The binder, a small protein with two helices, covers a mostly helical surface on a bacterial Smr domain-containing protein. Acidic side chains line one target helix, which ends in a tyrosine and a leucine, and a neighbouring loop presents a histidine and a proline. All structures and binding effects described here come from computation rather than measurement.

Target sequence: MELDLRGQRAEDALEALDRYLDAAYLAGLPFVRIIHGKGTGKLRQAVREALTGHPQVKSFESGGDKEGGEGVTVAKLAG

Starting binder: SLEEVEAEIARYAQQLKGMVKEINALRRRIQEAQRSGEASREEIERLQRELEEAKRRAERVLRKMRKARKLQRRLKAQ

The two are predicted to dock like this:
């Protein structure tokens, strides 16, 4: 289960992220993958700041090395 | 204020914990009923309707929390 935010403005991406996290949380998913890309790092930073302290997010970390790691964030959802 | 918005978000998050427990319990009951083969079609449909109602209640709270989080982001940007 993944959300691709590449190419979006940060403001739009954060709204999409919140809606996606809500749907995933209600679906009972244990985690989600968020594709933001590397770029300048601005979208990545915005996503990770939004995940910090998010009530439905237990933790998050970079994606696996095979997927380019820093272009993906994996968020574990709280129960 | 930012403090008030963050407290509102925390209250919604606490409310949602109970709602999600109900949703998950309904999911387990439906899965068990389907797996066992002992439950009638009508019983499964009733449980599915209960699940959808519980999800709609949770969705209303989540929408309020999304609005609060949007405001939180705006206040932090000041």
């Amino acid at each position: 289960m993944e959300l691709d935010l590449r190419g979006q403005r940060a403001e739009d991406a954060l709204e999409a992220l919140d809606r996606y996290l809500d749907a995933a949380y209600l679906a009972g998913l244990p985690f989600v993958r968020i594709i933001h890309g590397k770029g300048t790092g601005k979208l990545r930073q915005a996503v990770r700041e939004a995940l910090t302290g998010h009530p439905q997010v237990k933790s998050f970390e970079s994606g696996g090395d095979k997927e380019g790691g820093e272009g993906v964030t994996v968020a574990k959802l709280a129960g | 204020s930012l403090e008030e918005v963050e407290a509102e978000i925390a209250r919604y998050a606490q409310q949602l914990k109970g709602m999600v427990k109900e949703i998950n319990a309904l999911r387990r009951r439906i899965q068990e009923a389907q797996r066992s083969g002992e439950a009638s079609r009508e019983e499964i449909e009733r449980l599915q309707r209960e699940l959808e109602e519980a999800k709609r209640r949770a969705e209303r709270v989540l929408r309020k929390m999304r609005k609060a989080r949007k405001l939180q982001r705006r206040l932090k940007a000041q």

At the outset, the binder's first helix meets target Tyr25, Leu26, Ala27 and Pro55, while its second runs along target Leu14, Glu15, Asp18, Arg19, Asp22 and Leu26. Every replacement is made in the binder, and each variant is compared with the parent sequence, the best design up to that point.

## Val20 and Arg27

Val20 to Tyr with Arg27 to Trp leaves predicted affinity greatly diminished. In the parent, Val20 rests against target Tyr25, and Arg27 hydrogen-bonds to the backbone of target Leu26. The variant cannot be placed reliably on the target. Crowding by the new rings or loss of that bond could be responsible.

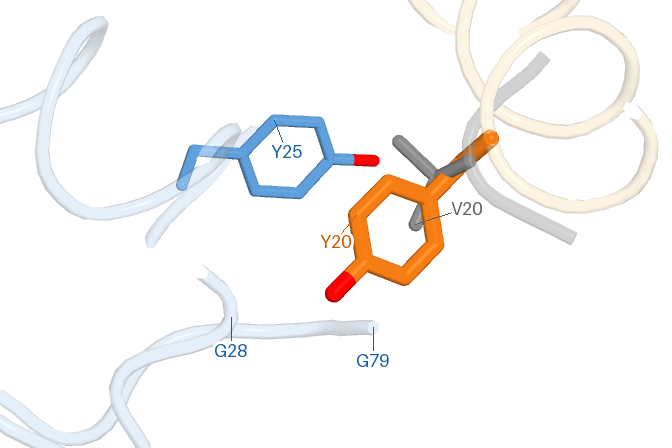
Val20 to Tyr near target Tyr25, Gly28 and Gly79, with the old side chain gray, the new one orange and target residues blue. These views use one predicted model apiece and draw its polar contacts as dashes; a bond that most other predictions lack is treated as absent in the text.

## Lys55 and Arg73

If Lys55 and Arg73 both became Gln, binding would probably be severely compromised. Lys55 only grazes target Leu26, but Arg73 lies against target Leu14 and forms a salt bridge with Asp18. Neither glutamine keeps hold of the target, and binder Lys70 loses its bridge to target Glu15, suggesting that this end of the interface loosens.

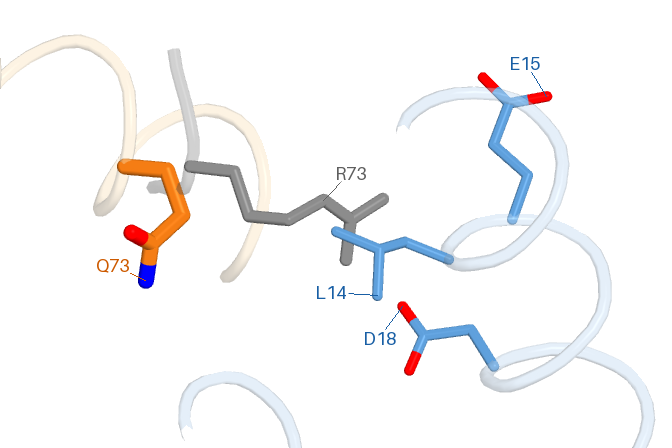
Arg73 to Gln near target Leu14, Glu15 and Asp18.

## Ile23 and Leu62

As far as predicted binding goes, Ile23 to Asn with Leu62 to Phe is about neutral. Position 23 skims target Leu26 either way. Phe62 keeps the leucine's contacts with target Asp22 and Leu26 and also reaches Tyr25, so the ring appears to fit. Neither replacement is carried forward.

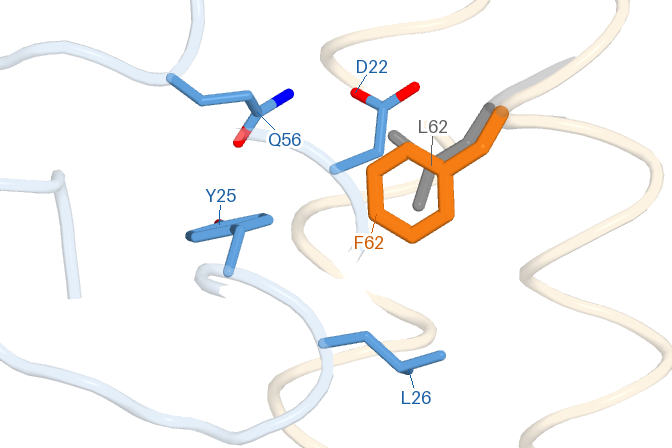
Leu62 to Phe near target Asp22, Tyr25, Leu26 and Gln56.

## Leu62 and Arg73

Under Leu62 to His and Arg73 to Ala, computed affinity moves sharply downward. No dependable complex emerges. Histidine brings polarity to a spot beside target Leu26, and alanine cannot pair with target Asp18; either could be costly.

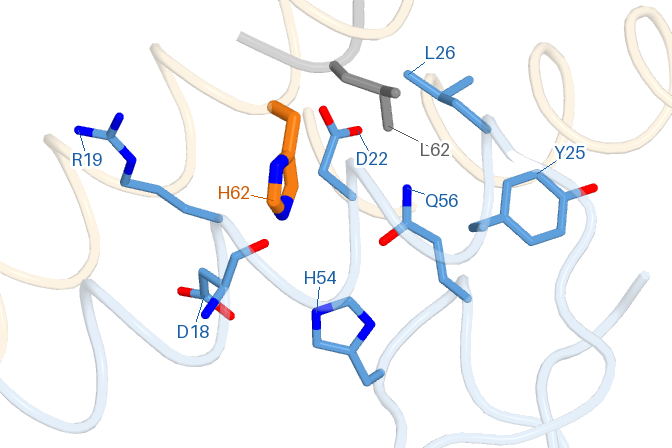
Leu62 to His among target Asp18, Arg19, Asp22, Tyr25, Leu26, His54 and Gln56.

## Glu8 and Arg73

With Glu8 to Gln and Arg73 to Ala, the binder is expected to bind far less avidly. Position 8 has no lasting contact before or after, which points to Arg73 as the likelier cause. Alanine gives up target Leu14 and Asp18, and binder Arg69 loses its hydrogen bond to the backbone of target Ala50.

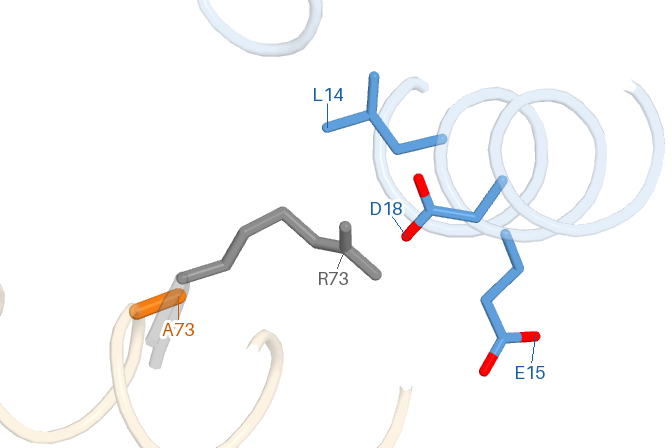
Arg73 to Ala near target Leu14, Glu15 and Asp18.

## Leu62 and Lys70

The variant combining Leu62 to Trp and Lys70 to Arg is predicted to bind much less tightly than the parent sequence. Its position on the target is uncertain. Arginine preserves the charge that pairs with target Glu15, so I suspect tryptophan's bulk beside target Asp22 and Leu26, though the two effects cannot be separated.

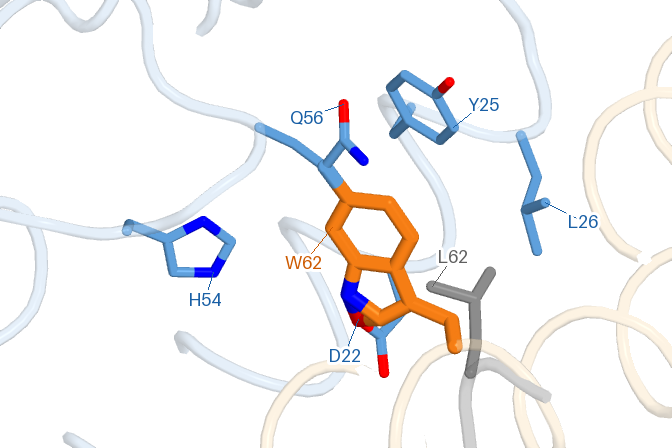
Leu62 to Trp near target Asp22, Tyr25, Leu26, His54 and Gln56.

## Glu59 and Arg69

Glu59 to Arg with Arg69 to Gln greatly diminishes modelled affinity. In the parent, Glu59 leans on target Leu26, while Arg69 bridges to target Asp18, bonds to the Ala50 backbone and touches His54. Glutamine, shorter and neutral, is unlikely to do all this, and the variant finds no convincing fit.

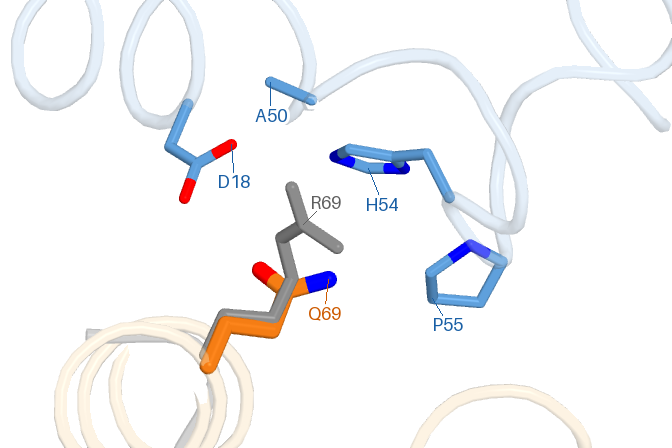
Arg69 to Gln, laid onto the parent's pose, near target Asp18, Ala50, His54 and Pro55.

## Arg69 and Arg73

If Arg69 became Val and Arg73 became Tyr, predicted binding would be badly compromised. Both arginines form salt bridges with target Asp18, and neither newcomer offers that carboxylate a positive charge. This plausibly explains why no reliable complex appears.

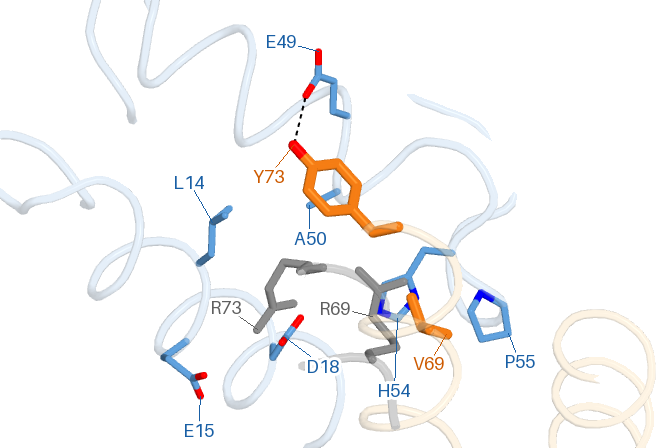
Arg69 to Val and Arg73 to Tyr among target Leu14, Glu15, Asp18, Glu49, Ala50, His54 and Pro55.

## Val20 and Leu62

For computed binding, Val20 to Ile with Leu62 to Phe is beneficial. Ile20 keeps target Tyr25 and adds Leu26, while Phe62 keeps Leu26 and adds Tyr25, so the helices seem to enclose this hydrophobic pair more fully. Binder Arg69 also gains a hydrogen bond to the backbone of target Gly53. Phe62 was neutral alongside Asn23, but neither replacement is tested alone. Both enter the parent sequence.

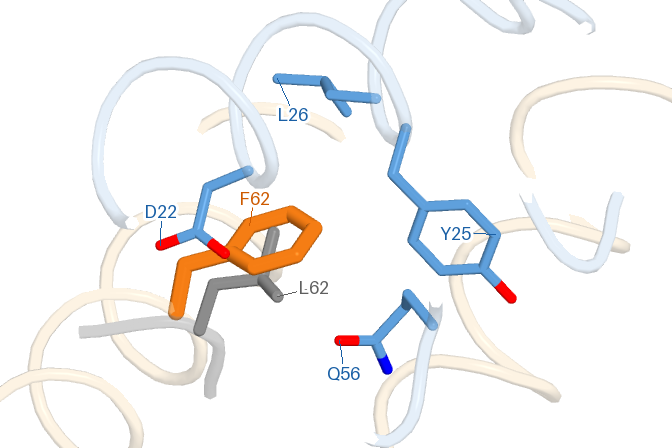
Leu62 to Phe beside target Asp22, Tyr25, Leu26 and Gln56.

## Arg27 and Arg69

Under Arg27 to Pro and Arg69 to Tyr, expected affinity falls steeply. The variant has no trustworthy placement. Both arginines donate hydrogen bonds to the target backbone in the parent; proline cannot and tends to disrupt helices, while tyrosine lacks the charge for target Asp18.

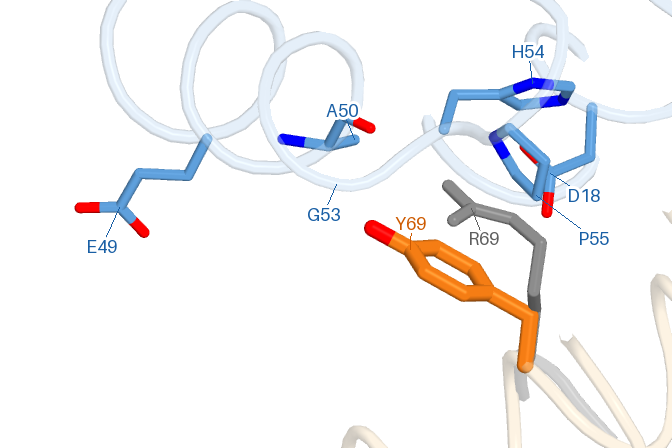
Arg69 to Tyr, laid onto the parent's pose, among target Asp18, Glu49, Ala50, Gly53, His54 and Pro55.

## Phe62 and Arg69

With Phe62 to Ile and Arg69 to Lys, the binder is predicted to bind far less avidly. Ile62 loses target Tyr25. Lys69 keeps the salt bridge to target Asp18 but loses His54 and the backbone bonds to Ala50 and Gly53. Charge alone may be insufficient here, since arginine's broad guanidinium group can serve several partners at once.

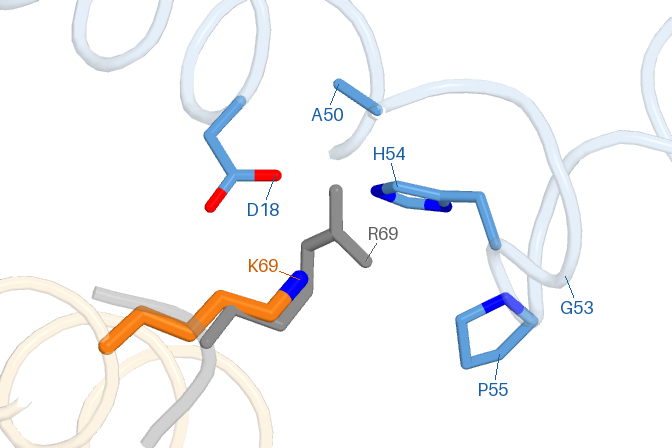
Arg69 to Lys near target Asp18, Ala50, Gly53, His54 and Pro55.

## Met65 and Arg73

The variant carrying Met65 to Ile and Arg73 to Phe is computed to bind much less tightly than its parent. Position 65 only brushes target Pro55 and its neighbours in either form. Phe73 still covers target Leu14 but forfeits the bridge to Asp18, suggesting that hydrophobic contact cannot substitute for charge.

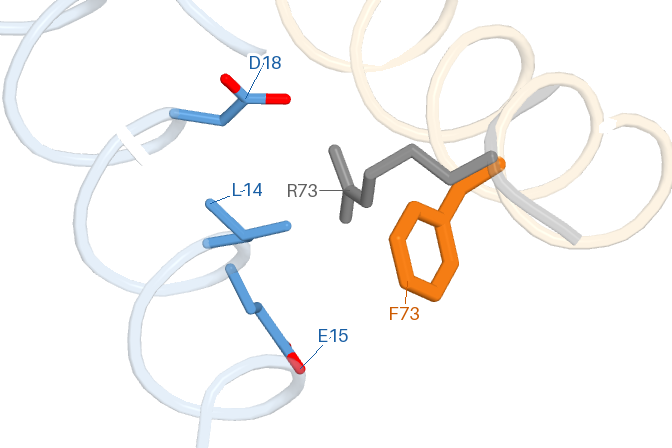
Arg73 to Phe near target Leu14, Glu15 and Asp18.

## Phe62 and Arg66

Phe62 to His with Arg66 to Asp leaves predicted affinity far below the parent's. No reliable arrangement is found. Arg66 normally pairs with target Asp22, so aspartate would probably turn attraction into repulsion, while histidine makes a more polar neighbour for target Tyr25 and Leu26.

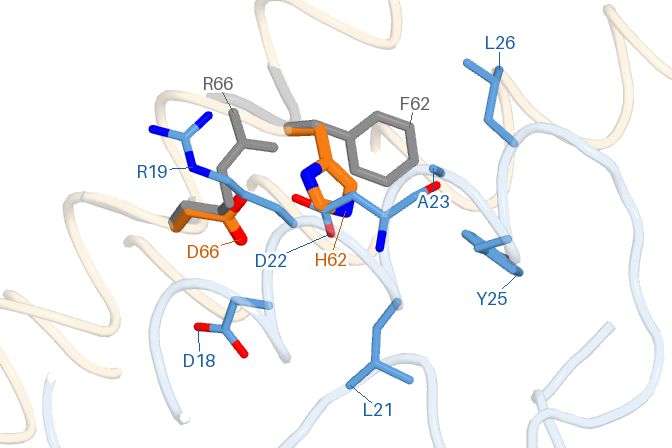
Phe62 to His and Arg66 to Asp, laid onto the parent's pose, among target Asp18, Arg19, Leu21, Asp22, Ala23, Tyr25 and Leu26.

## Phe62 and Arg66 again

If Phe62 became Ala and Arg66 became Lys, modelled binding would suffer severely. The complex is poorly defined. Alanine is probably too small to cover target Tyr25 and Leu26, and lysine, though positive, may not reproduce arginine's fit against target Asp22.

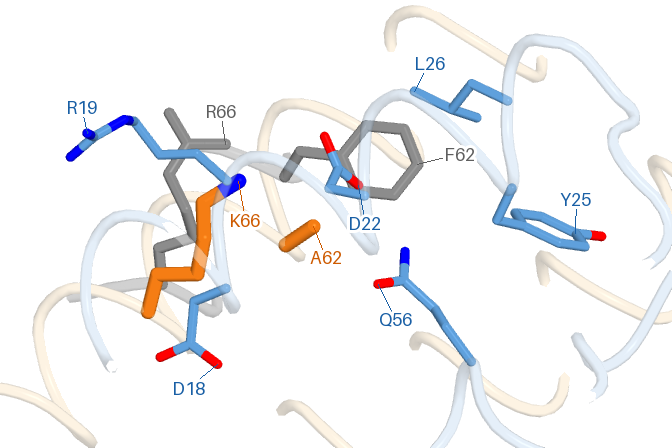
Arg66 to Lys and Phe62 to Ala among target Asp18, Arg19, Asp22, Tyr25, Leu26 and Gln56.

## Phe62 and Gln72

Where predicted binding is concerned, Phe62 to Met with Gln72 to Arg is beneficial. Flexible Met62 retains target Asp22, Tyr25 and Leu26 and extends to Gln56. Binder Leu16 and Ile20 now meet target Pro55 as Ile9 leaves it, and Ile20 trades target Leu26 for a backbone hydrogen bond to Tyr25. Position 72 stays out of regular contact, although its new charge could help at a distance. Both replacements join the parent sequence.

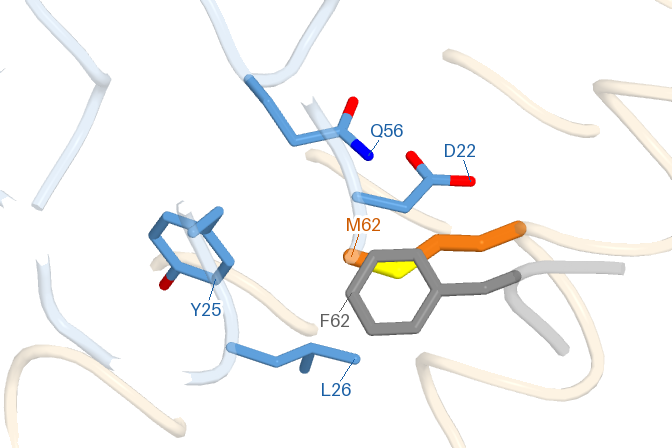
Phe62 to Met near target Asp22, Tyr25, Leu26 and Gln56.

## Arg66 and Arg74

Under Arg66 to Tyr and Arg74 to Leu, computed affinity drops sharply. Tyr66 lies against target Glu15, Asp18 and Arg19, but the bridge to Asp22 disappears. That loss seems to outweigh any relief from removing a positive charge beside target Arg19. Leu74 also gives up a faint contact with target Glu11.

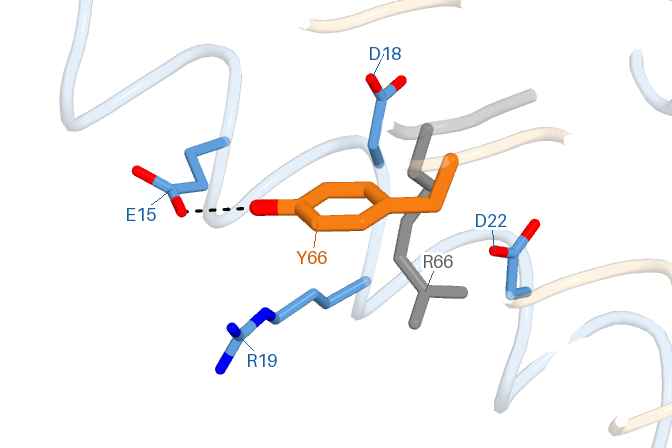
Arg66 to Tyr near target Glu15, Asp18, Arg19 and Asp22.

## Ala13 and Asn24

With Ala13 to Val and Asn24 to Gln, the binder is expected to bind about as before. Val13 sits more firmly against target Pro55. Gln24 keeps the contacts with target Ala78 and Gly79 but loses the hydrogen bond to Tyr25. Gain and loss may cancel, and the parent is retained.

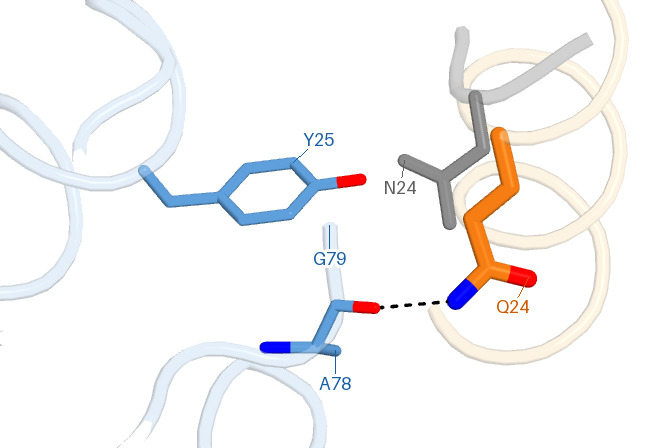
Asn24 to Gln near target Tyr25, Ala78 and Gly79.

## Glu59 and Arg74

The variant with Glu59 to Ala and Arg74 to Tyr is predicted to bind about as tightly as the parent sequence. Ala59 has only a glancing contact with target Leu26, and Tyr74 lets go of target Glu11. Both original contacts appear dispensable, and the parent stands.

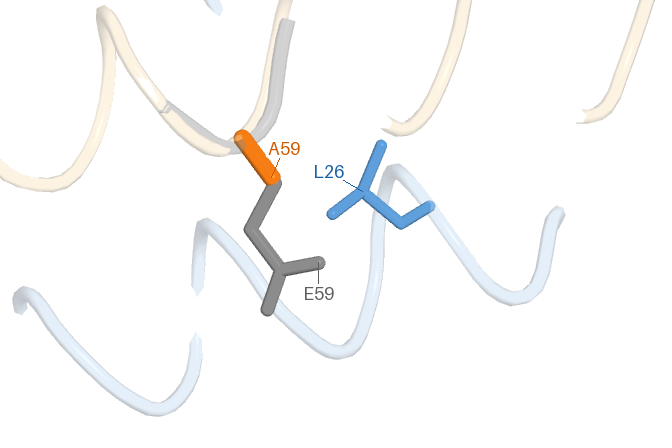
Glu59 to Ala beside target Leu26.

## Arg66 and Arg74 again

Arg66 to Ile with Arg74 to Gly greatly diminishes expected affinity. The variant cannot be positioned with any assurance. Isoleucine cannot bridge to target Asp22, and although Arg74 has proved replaceable, glycine may destabilise the helix.

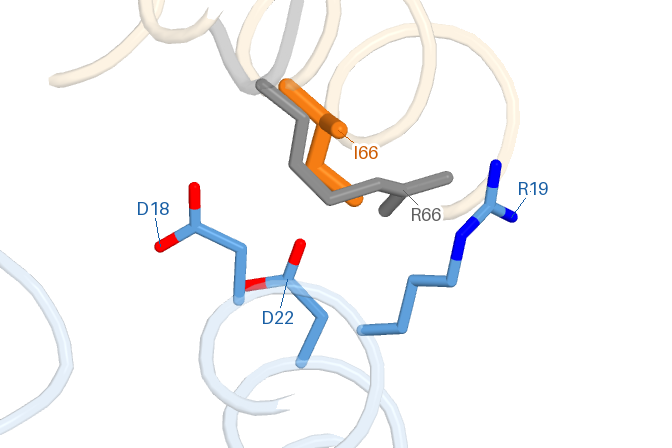
Arg66 to Ile near target Asp18, Arg19 and Asp22.

## What the target wants

The best design carries Val20 to Ile, Leu62 to Met and Gln72 to Arg. It is predicted to bind far better than the starting binder, with a confidently modelled interface.

Final binder: SLEEVEAEIARYAQQLKGMIKEINALRRRIQEAQRSGEASREEIERLQRELEEAKRRAERVMRKMRKARKLRRRLKAQ

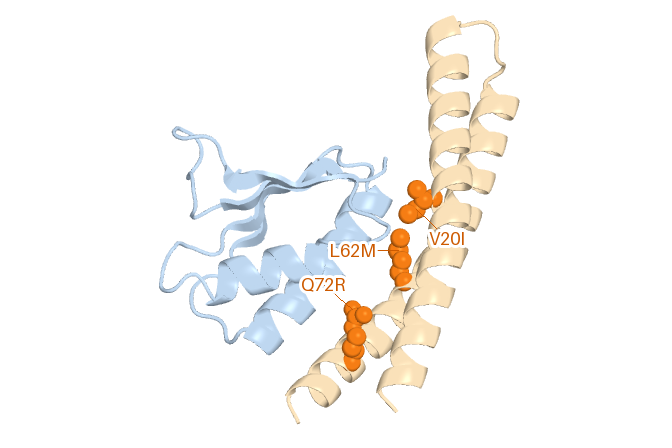
The final complex, with the target pale blue, the binder pale orange and side chains that differ from the start as orange spheres.

The predictions favor arginine at binder positions 66, 69 and 73, facing target Asp22 and Asp18, with Lys70 beside target Glu15. Every variant that replaces one of these arginines fares far worse, even with lysine, although each carries a second replacement too.

They also favor moderately sized hydrophobic side chains around target Tyr25, Leu26 and Pro55, supplied by binder Leu16, Ile20, Met62 and Met65. Binder Asn24 and Arg27 add hydrogen bonds to the target backbone, while positions 13, 59 and 74 appear more permissive.

The predictions argue against removing or reversing charge opposite the acidic helix. More tentatively, they disfavor very bulky, tiny or polar residues at position 62, and proline or glycine within the helices.